Reading the interface between a minibinder and a DUF3303 family protein

The binder covers an exposed strand and the neighboring helices of its target, a DUF3303 family protein from Microbulbifer. This surface offers backbone for strand pairing, along with hydrophobic patches bordered by polar side chains. All structures and binding changes described here come from computation, not measurement.

Target sequence: MRLMMQILIPVEKGNNAVADGTMAAAMKKFSDLAKPEAAYFFVSEGKRAAIFIFDESDQAKLVQYNEPLFAALNADVRITPVLVADELEGNL

Starting binder, 93 residues: MTEEELEALAEKIRGMSNLEAAAELVEHGFSVALSPGPDGEPKLTVERYIDLPAYLDALKDPSSPSSRAYRSPEALERKERMRRRIQEVLAER

Folding the sequences together gives this model.
Amino acid sequence: MRLMMQILIPVEKGNNAVADGTMAAAMKKFSDLAKPEAAYFFVSEGKRAAIFIFDESDQAKLVQYNEPLFAALNADVRITPVLVADELEGNL
Amino acid sequence: MTEEELEALAEKIRGMSNLEAAAELVEHGFSVALSPGPDGEPKLTVERYIDLPAYLDALKDPSSPSSRAYRSPEALERKERMRRRIQEVLAER
């Protein structure tokens, strides 16, 4: 199942994580595990934000992916099933 | 999903951690939010029930009766009842 994961990182935690290298390590660990097909980084609500698009159907792996984000970044995470145009039979 | 399928899902997630429940709910067409909790446990909120099969049918022809039914007040209320039931079960744990 294709998923969209949106994260928001608290301002103070995000600043500390950039300064001590924890942000880069957490993002690399997630990317190595989930191997997202797309990743976007931006600012939302005054906070560092990211969107990852990845395919995953194993619930245990979803738990594994999210634990480091909570532990390292104290992140707010939203997960939503999504489709690409081809999955809508080619006629969006 | 049917009411019977919803209650089976509700019973299954009672025995899960919030991270496990989030994964299960997403698999069944719910969108979820995970926020930092006071005891290090992520707080789980159910944002909506999408009803993926009906959504796909509605997208194929936006002017169709199926698309109108998906957006009807009755369908919106049913989707909100699904969301609310799961949120209540999570709160009872």
């Amino acid at each position: 199942m294709r998923l969209m994961m949106q994260i928001l990182i608290p301002v103070e935690k995000g600043n500390n994580a950039v300064a001590d290298g924890t942000m880069a390590a957490a993002m690399k660990k997630f990317s190595d595990l989930a191997k997202p097909e797309a990743a976007y980084f931006f600012v939302s609500e005054g906070k560092r934000a990211a969107i990852f698009i990845f395919d995953e159907s194993d619930q245990a792996k979803l738990v594994q992916y999210n634990e480091p984000l909570f532990a390292a970044l104290n992140a707010d995470v939203r997960i939503t099933p999504v489709l690409v145009a081809d999955e809508l039979e080619g006629n969006l | 999903m049917t009411e019977e399928e919803l209650e089976a899902l509700a019973e299954k997630i009672r025995g899960m951690s919030n991270l496990e429940a989030a994964a299960e709910l997403v698999e069944h067409g719910f969108s979820v939010a995970l926020s930092p909790g006071p005891d290090g446990e992520p707080k789980l909120t159910v944002e909506r029930y999408i009803d993926l099969p009906a959504y796909l049918d509605a997208l194929k022809d936006p002017s169709s009766p199926s698309s109108r039914a998906y957006r009807s007040p009755e369908a919106l209320e049913r989707k909100e009842r699904m969301r609310r039931r799961i949120q209540e079960v999570l709160a009872e744990r």

At the start, the binder's first strand pairs with the target's, binder V32 with target I79 and binder L34 with target V77. Its second helix lies over target Q59, L62, V63 and F70, and its third reaches target P81, L83 and L88. Each round mutates the parent sequence, meaning the best binder so far, and is judged against it.

Round 1 changes E to M at position 27 and L to V at position 59, and predicted binding comes out stronger. On the second helix, glutamate only grazes the target, whereas methionine settles against target E56, S57 and L62, plausibly suiting a partly greasy, partly acidic site. On the third helix, valine keeps the contact with target L88 and adds a backbone hydrogen bond to target N91. Their contributions cannot be separated, and both mutations are carried forward.

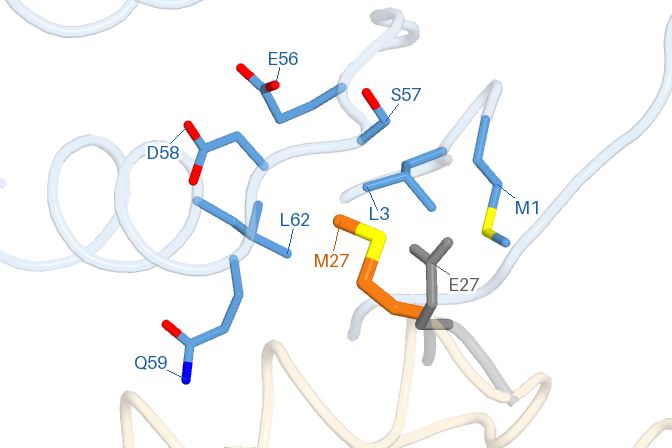
E to M at position 27 near target E56, S57 and L62, with the old side chain gray, the new one orange and target residues blue. Throughout, dashed lines are the polar contacts of just the one model drawn; a bond that most other predictions lack is treated as absent in the text.

Round 2 pairs P to W at position 42 with L to Y at position 52, and the computed verdict is unfavorable. Tryptophan, on the second strand, meets target F70 as proline did. Tyrosine, on the third helix, keeps target P81, reaches L83 and hydrogen bonds to the V82 backbone. These added contacts do not explain the loss, and neither mutation is kept.

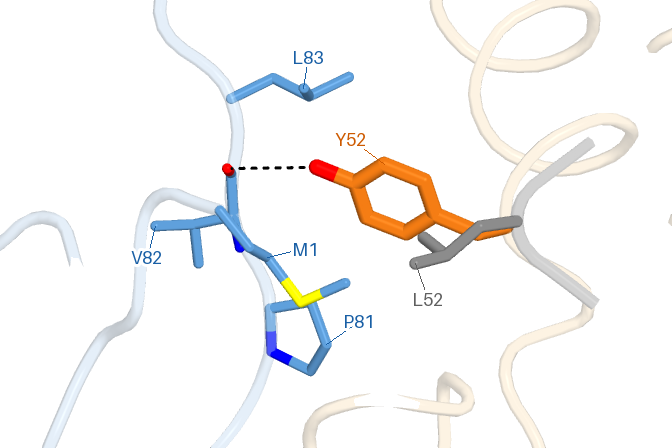
L to Y at position 52, with target P81, V82 and L83.

In round 3, M to A at position 27 with S to A at position 31 is predicted to be detrimental. Alanine 27 touches target Q59 in place of E56, S57 and L62. Alanine 31, on the first strand, still rests on target T80 but has no hydroxyl to bond with it. Either loss could matter, and the parent sequence stands.

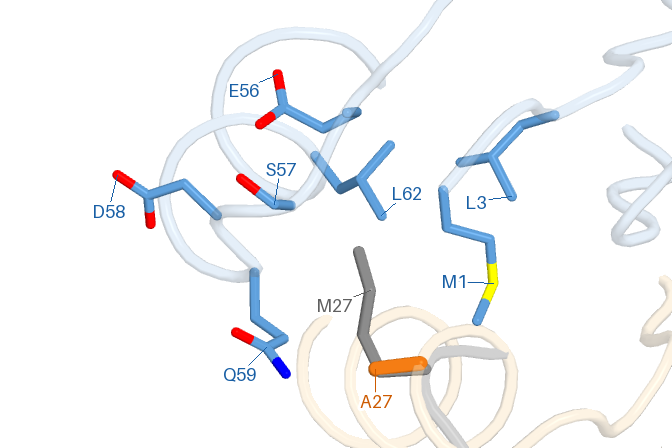
M to A at position 27, with target E56, S57, Q59 and L62.

Round 4 brings M to L at position 16 and L to F at position 34, and modelled affinity worsens. Loop position 16 loses a faint contact with target Q59. Phenylalanine preserves the strand pairing and extends the side-chain contacts from target F70 to N66 and V77. The rigid ring may fit poorly despite touching more, and the pair is dropped.

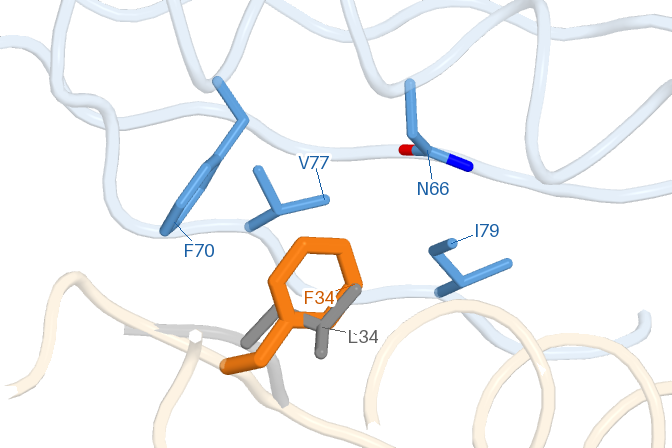
L to F at position 34, with target N66, F70, V77 and I79.

Round 5 makes M to L at position 16 alone, and the binder is expected to bind about as before. Leucine again has no lasting contact with the target, so brushing target Q59 seems dispensable. This points to the phenylalanine as the likelier cause of the loss in round 4. The parent sequence is retained.

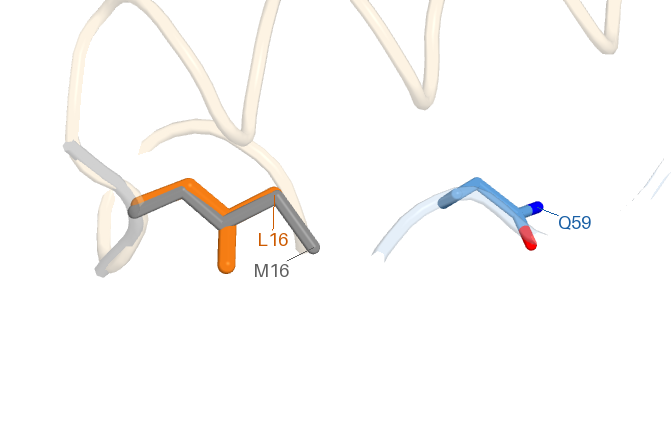
M to L at position 16, with target Q59.

In round 6, the model suggests that L to I at position 19 has little effect on binding. This second-helix residue stays against target E67 while trading target F70 for V63. Two hydrophobic side chains of equal size apparently serve similarly here, and leucine stays.

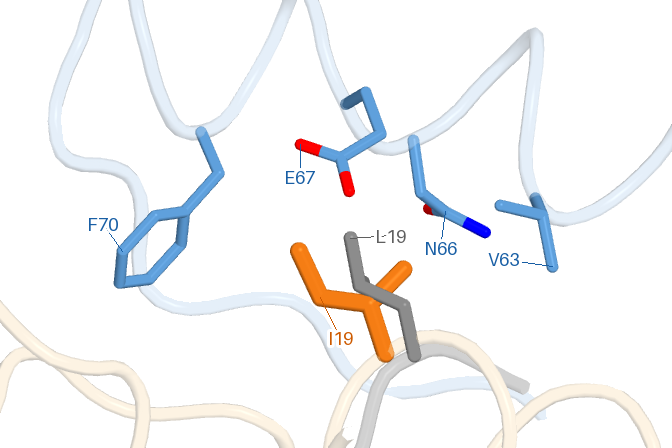
L to I at position 19, with target V63, E67 and F70.

With V to Y at position 59 in round 7, predicted binding comes out about equal to that of the parent sequence. Tyrosine reaches target L92 as well as L88, but the backbone hydrogen bond to target N91 disappears, as does the bond from binder S31 to target T80. Gains and losses may cancel, and valine remains.

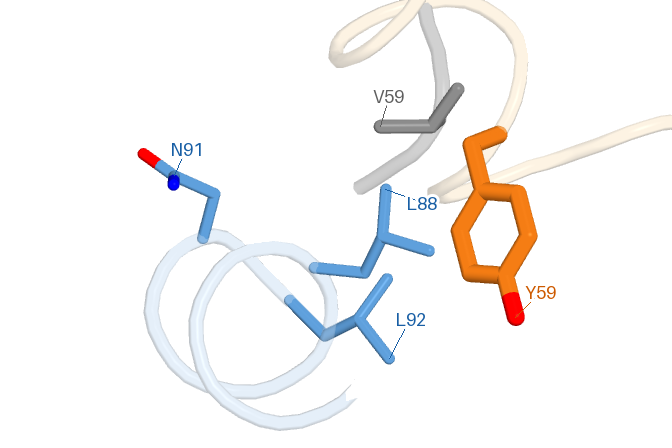
V to Y at position 59, with target L88, N91 and L92.

For A to Y at position 23 in round 8, the computed verdict is unfavorable. Alanine sits where the second helix meets target Q59 and L62. Tyrosine additionally touches target V63, N66 and I79 and hydrogen bonds to N66, but binder M27 loses target E56. A large ring may keep the helix from seating well, so more contacts need not mean a better fit. Alanine is kept.

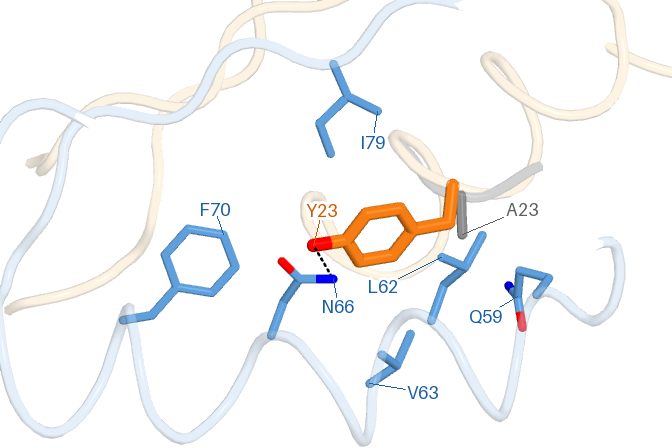
A to Y at position 23, with target Q59, L62, V63, N66 and I79.

In round 9, S to T at position 17 with L to I at position 56 is predicted to be beneficial. Neither residue at loop position 17 holds a contact with the target, and isoleucine on the third helix meets target L83 just as leucine did. Binder S31 even loses its hydrogen bond to target T80. The contacts leave this gain unexplained, and both mutations enter the parent sequence.

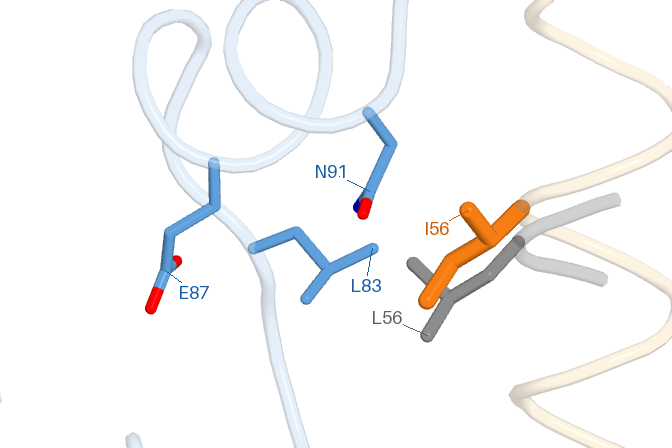
L to I at position 56, with target L83, E87 and N91.

Round 10 introduces I to Q at position 50, and modelled affinity improves. In this loop, isoleucine simply leans on target P81. Glutamine's amide instead hydrogen bonds to target T80 and the P81 backbone, and binder S31 regains its bond to T80, although binder V59 leaves target L88. Satisfying polar groups at the end of the target strand is a plausible source of the gain. Glutamine is carried forward.

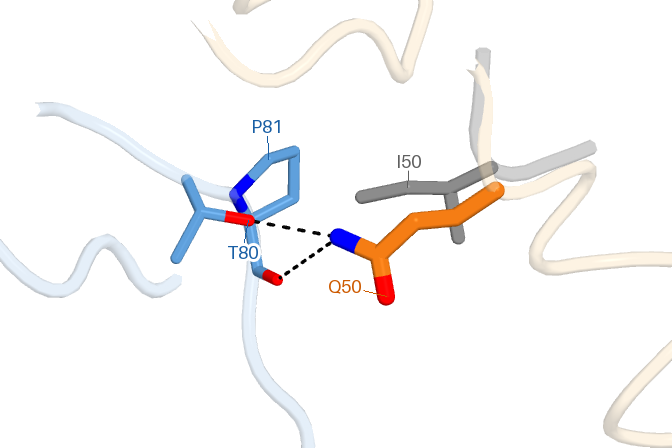
I to Q at position 50, with target T80 and P81.

Round 11 combines S to Y at position 35 with R to S at position 48, and the binder is expected to bind much as before. On the first strand, tyrosine turns a marginal contact with target D76 into a firm one and hydrogen bonds to target R78. On the second, serine gives up arginine's glancing contact with target T80. Binder Q50 also loses its hydrogen bonds, perhaps offsetting any gain. Neither mutation is kept.

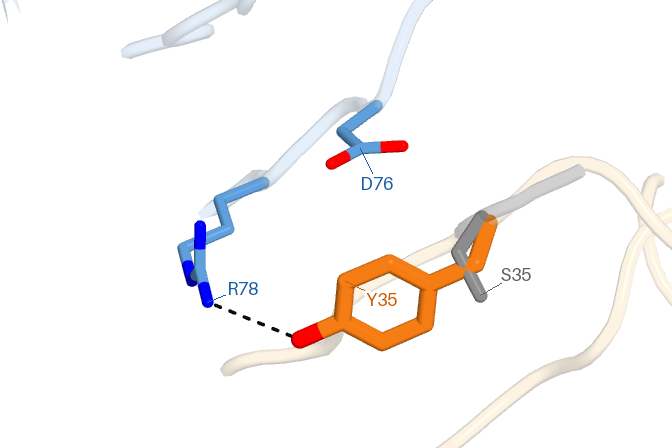
S to Y at position 35, with target D76 and R78.

In round 12, the model suggests that L to V at position 19 with I to L at position 56 diminishes binding. Valine retains target V63 and F70 and adds E67, though its shorter side chain may fill the space less well. Position 56 shifts from target L83 to N91, and binder Q50 loses its bond to the target P81 backbone. Either mutation could be responsible, and both are discarded.

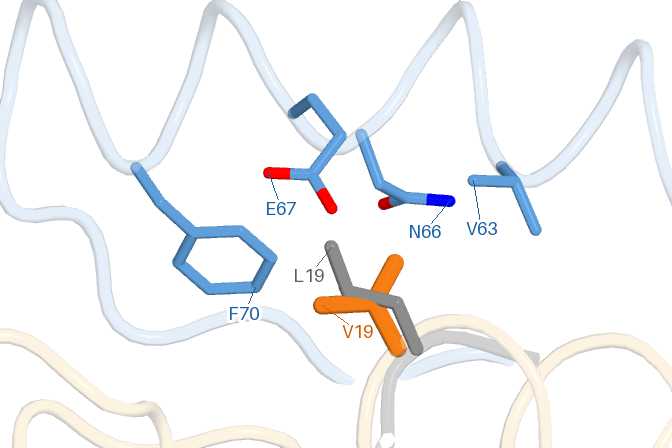
L to V at position 19, with target V63, E67 and F70.

With S to N at position 35 in round 13, predicted binding comes out about level with the parent sequence. Asparagine hydrogen bonds to target D76, which serine only skims. Such a bond may merely replace one to water, leaving little net benefit. Serine stays.

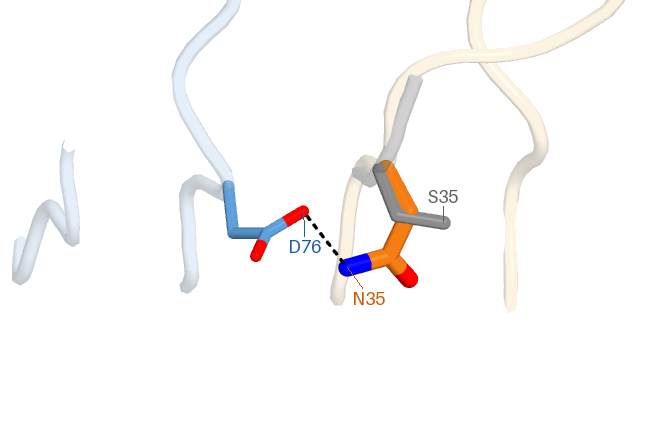
S to N at position 35, with target D76.

For M to A at position 27 with S to P at position 31 in round 14, the computed verdict is neutral. As in round 3, alanine exchanges target E56, S57 and L62 for Q59, and position 31 loses its hydrogen bond to target T80. Here, however, binder V32, Q50 and L52 gain packing against target I79, P81 and L83, respectively. This may compensate, but the parent sequence has also changed since round 3, so proline cannot simply take the credit. The pair is not adopted.

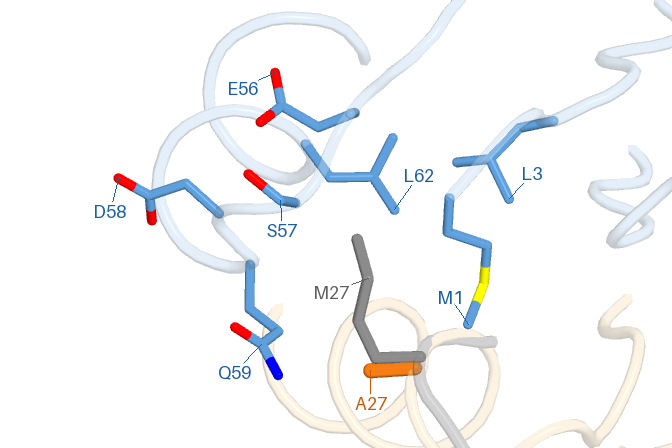
M to A at position 27, with target E56, S57, Q59 and L62.

In round 15, M to E at position 27 with V to L at position 59 is predicted to be strongly detrimental. Glutamate loses methionine's packing, hardly reaches target M1 and S57, and brings negative charge near target E56 and D58, where repulsion is plausible. Leucine touches target L88 instead of N91, and binder S31 and Q50 lose their hydrogen bonds to the target. Position 59 tolerates tyrosine, which makes glutamate the likelier cause without isolating it. The parent sequence stands.

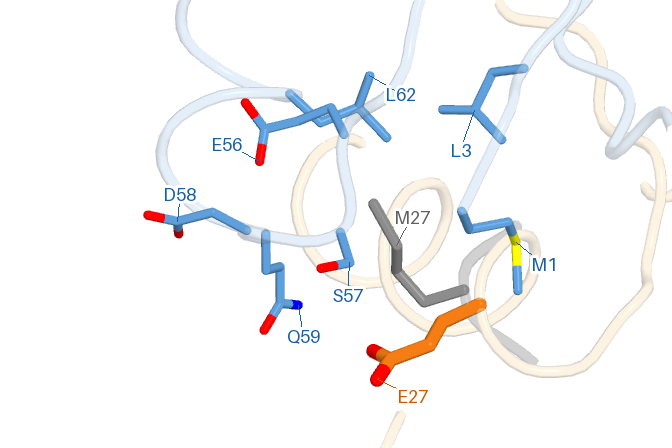
M to E at position 27, with target M1, E56, S57, D58 and L62.

Round 16 brings M to Q at position 16 and Q to I at position 50, and modelled affinity worsens. Position 16 remains at the fringe of target Q59. Isoleucine cannot make glutamine's hydrogen bonds and only brushes target T80 and P81, while binder S31 also loses its bond to T80. Read with round 10, this points to position 50, and neither mutation is kept.

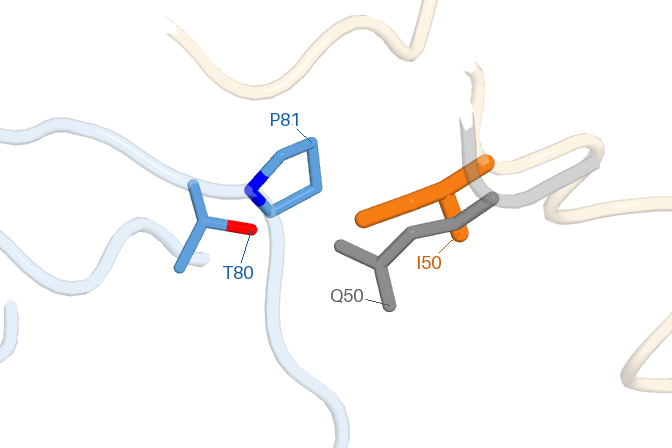
Q to I at position 50, with target T80 and P81.

The best design is the one from round 10, carrying T17, M27, Q50, I56 and V59. It is predicted to bind far better than the starting binder, and its interface is modelled with confidence.

Final binder: MTEEELEALAEKIRGMTNLEAAAELVMHGFSVALSPGPDGEPKLTVERYQDLPAYIDAVKDPSSPSSRAYRSPEALERKERMRRRIQEVLAER

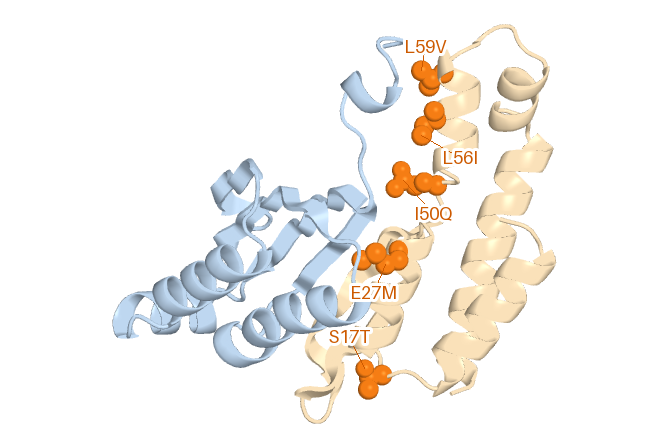
The whole final complex, with the target pale blue, the binder pale orange and side chains that differ from the start as orange spheres.

The predictions favor a binder that pairs with the target strand through positions 32 and 34 and covers the hydrophobic patches beside it. Binder V26, P36 and E47, which forms a salt bridge with target R78, also line the interface, though their importance is untested. The clearest preferences are a small side chain at binder position 23 and glutamine at 50, where it can bond to target T80 and the P81 backbone. Leucine or isoleucine suits binder position 19. Binder M27 with V59, and T17 with I56, are favored as pairs.

The predictions argue against tyrosine at binder position 23 and, less directly, against phenylalanine at 34, glutamate at 27 and the combined aromatic mutations at 42 and 52. Changes at 16 and 35 show no benefit. This target appears to reward side chains that match the local space and polarity, while extra bulk alone brings no predicted gain.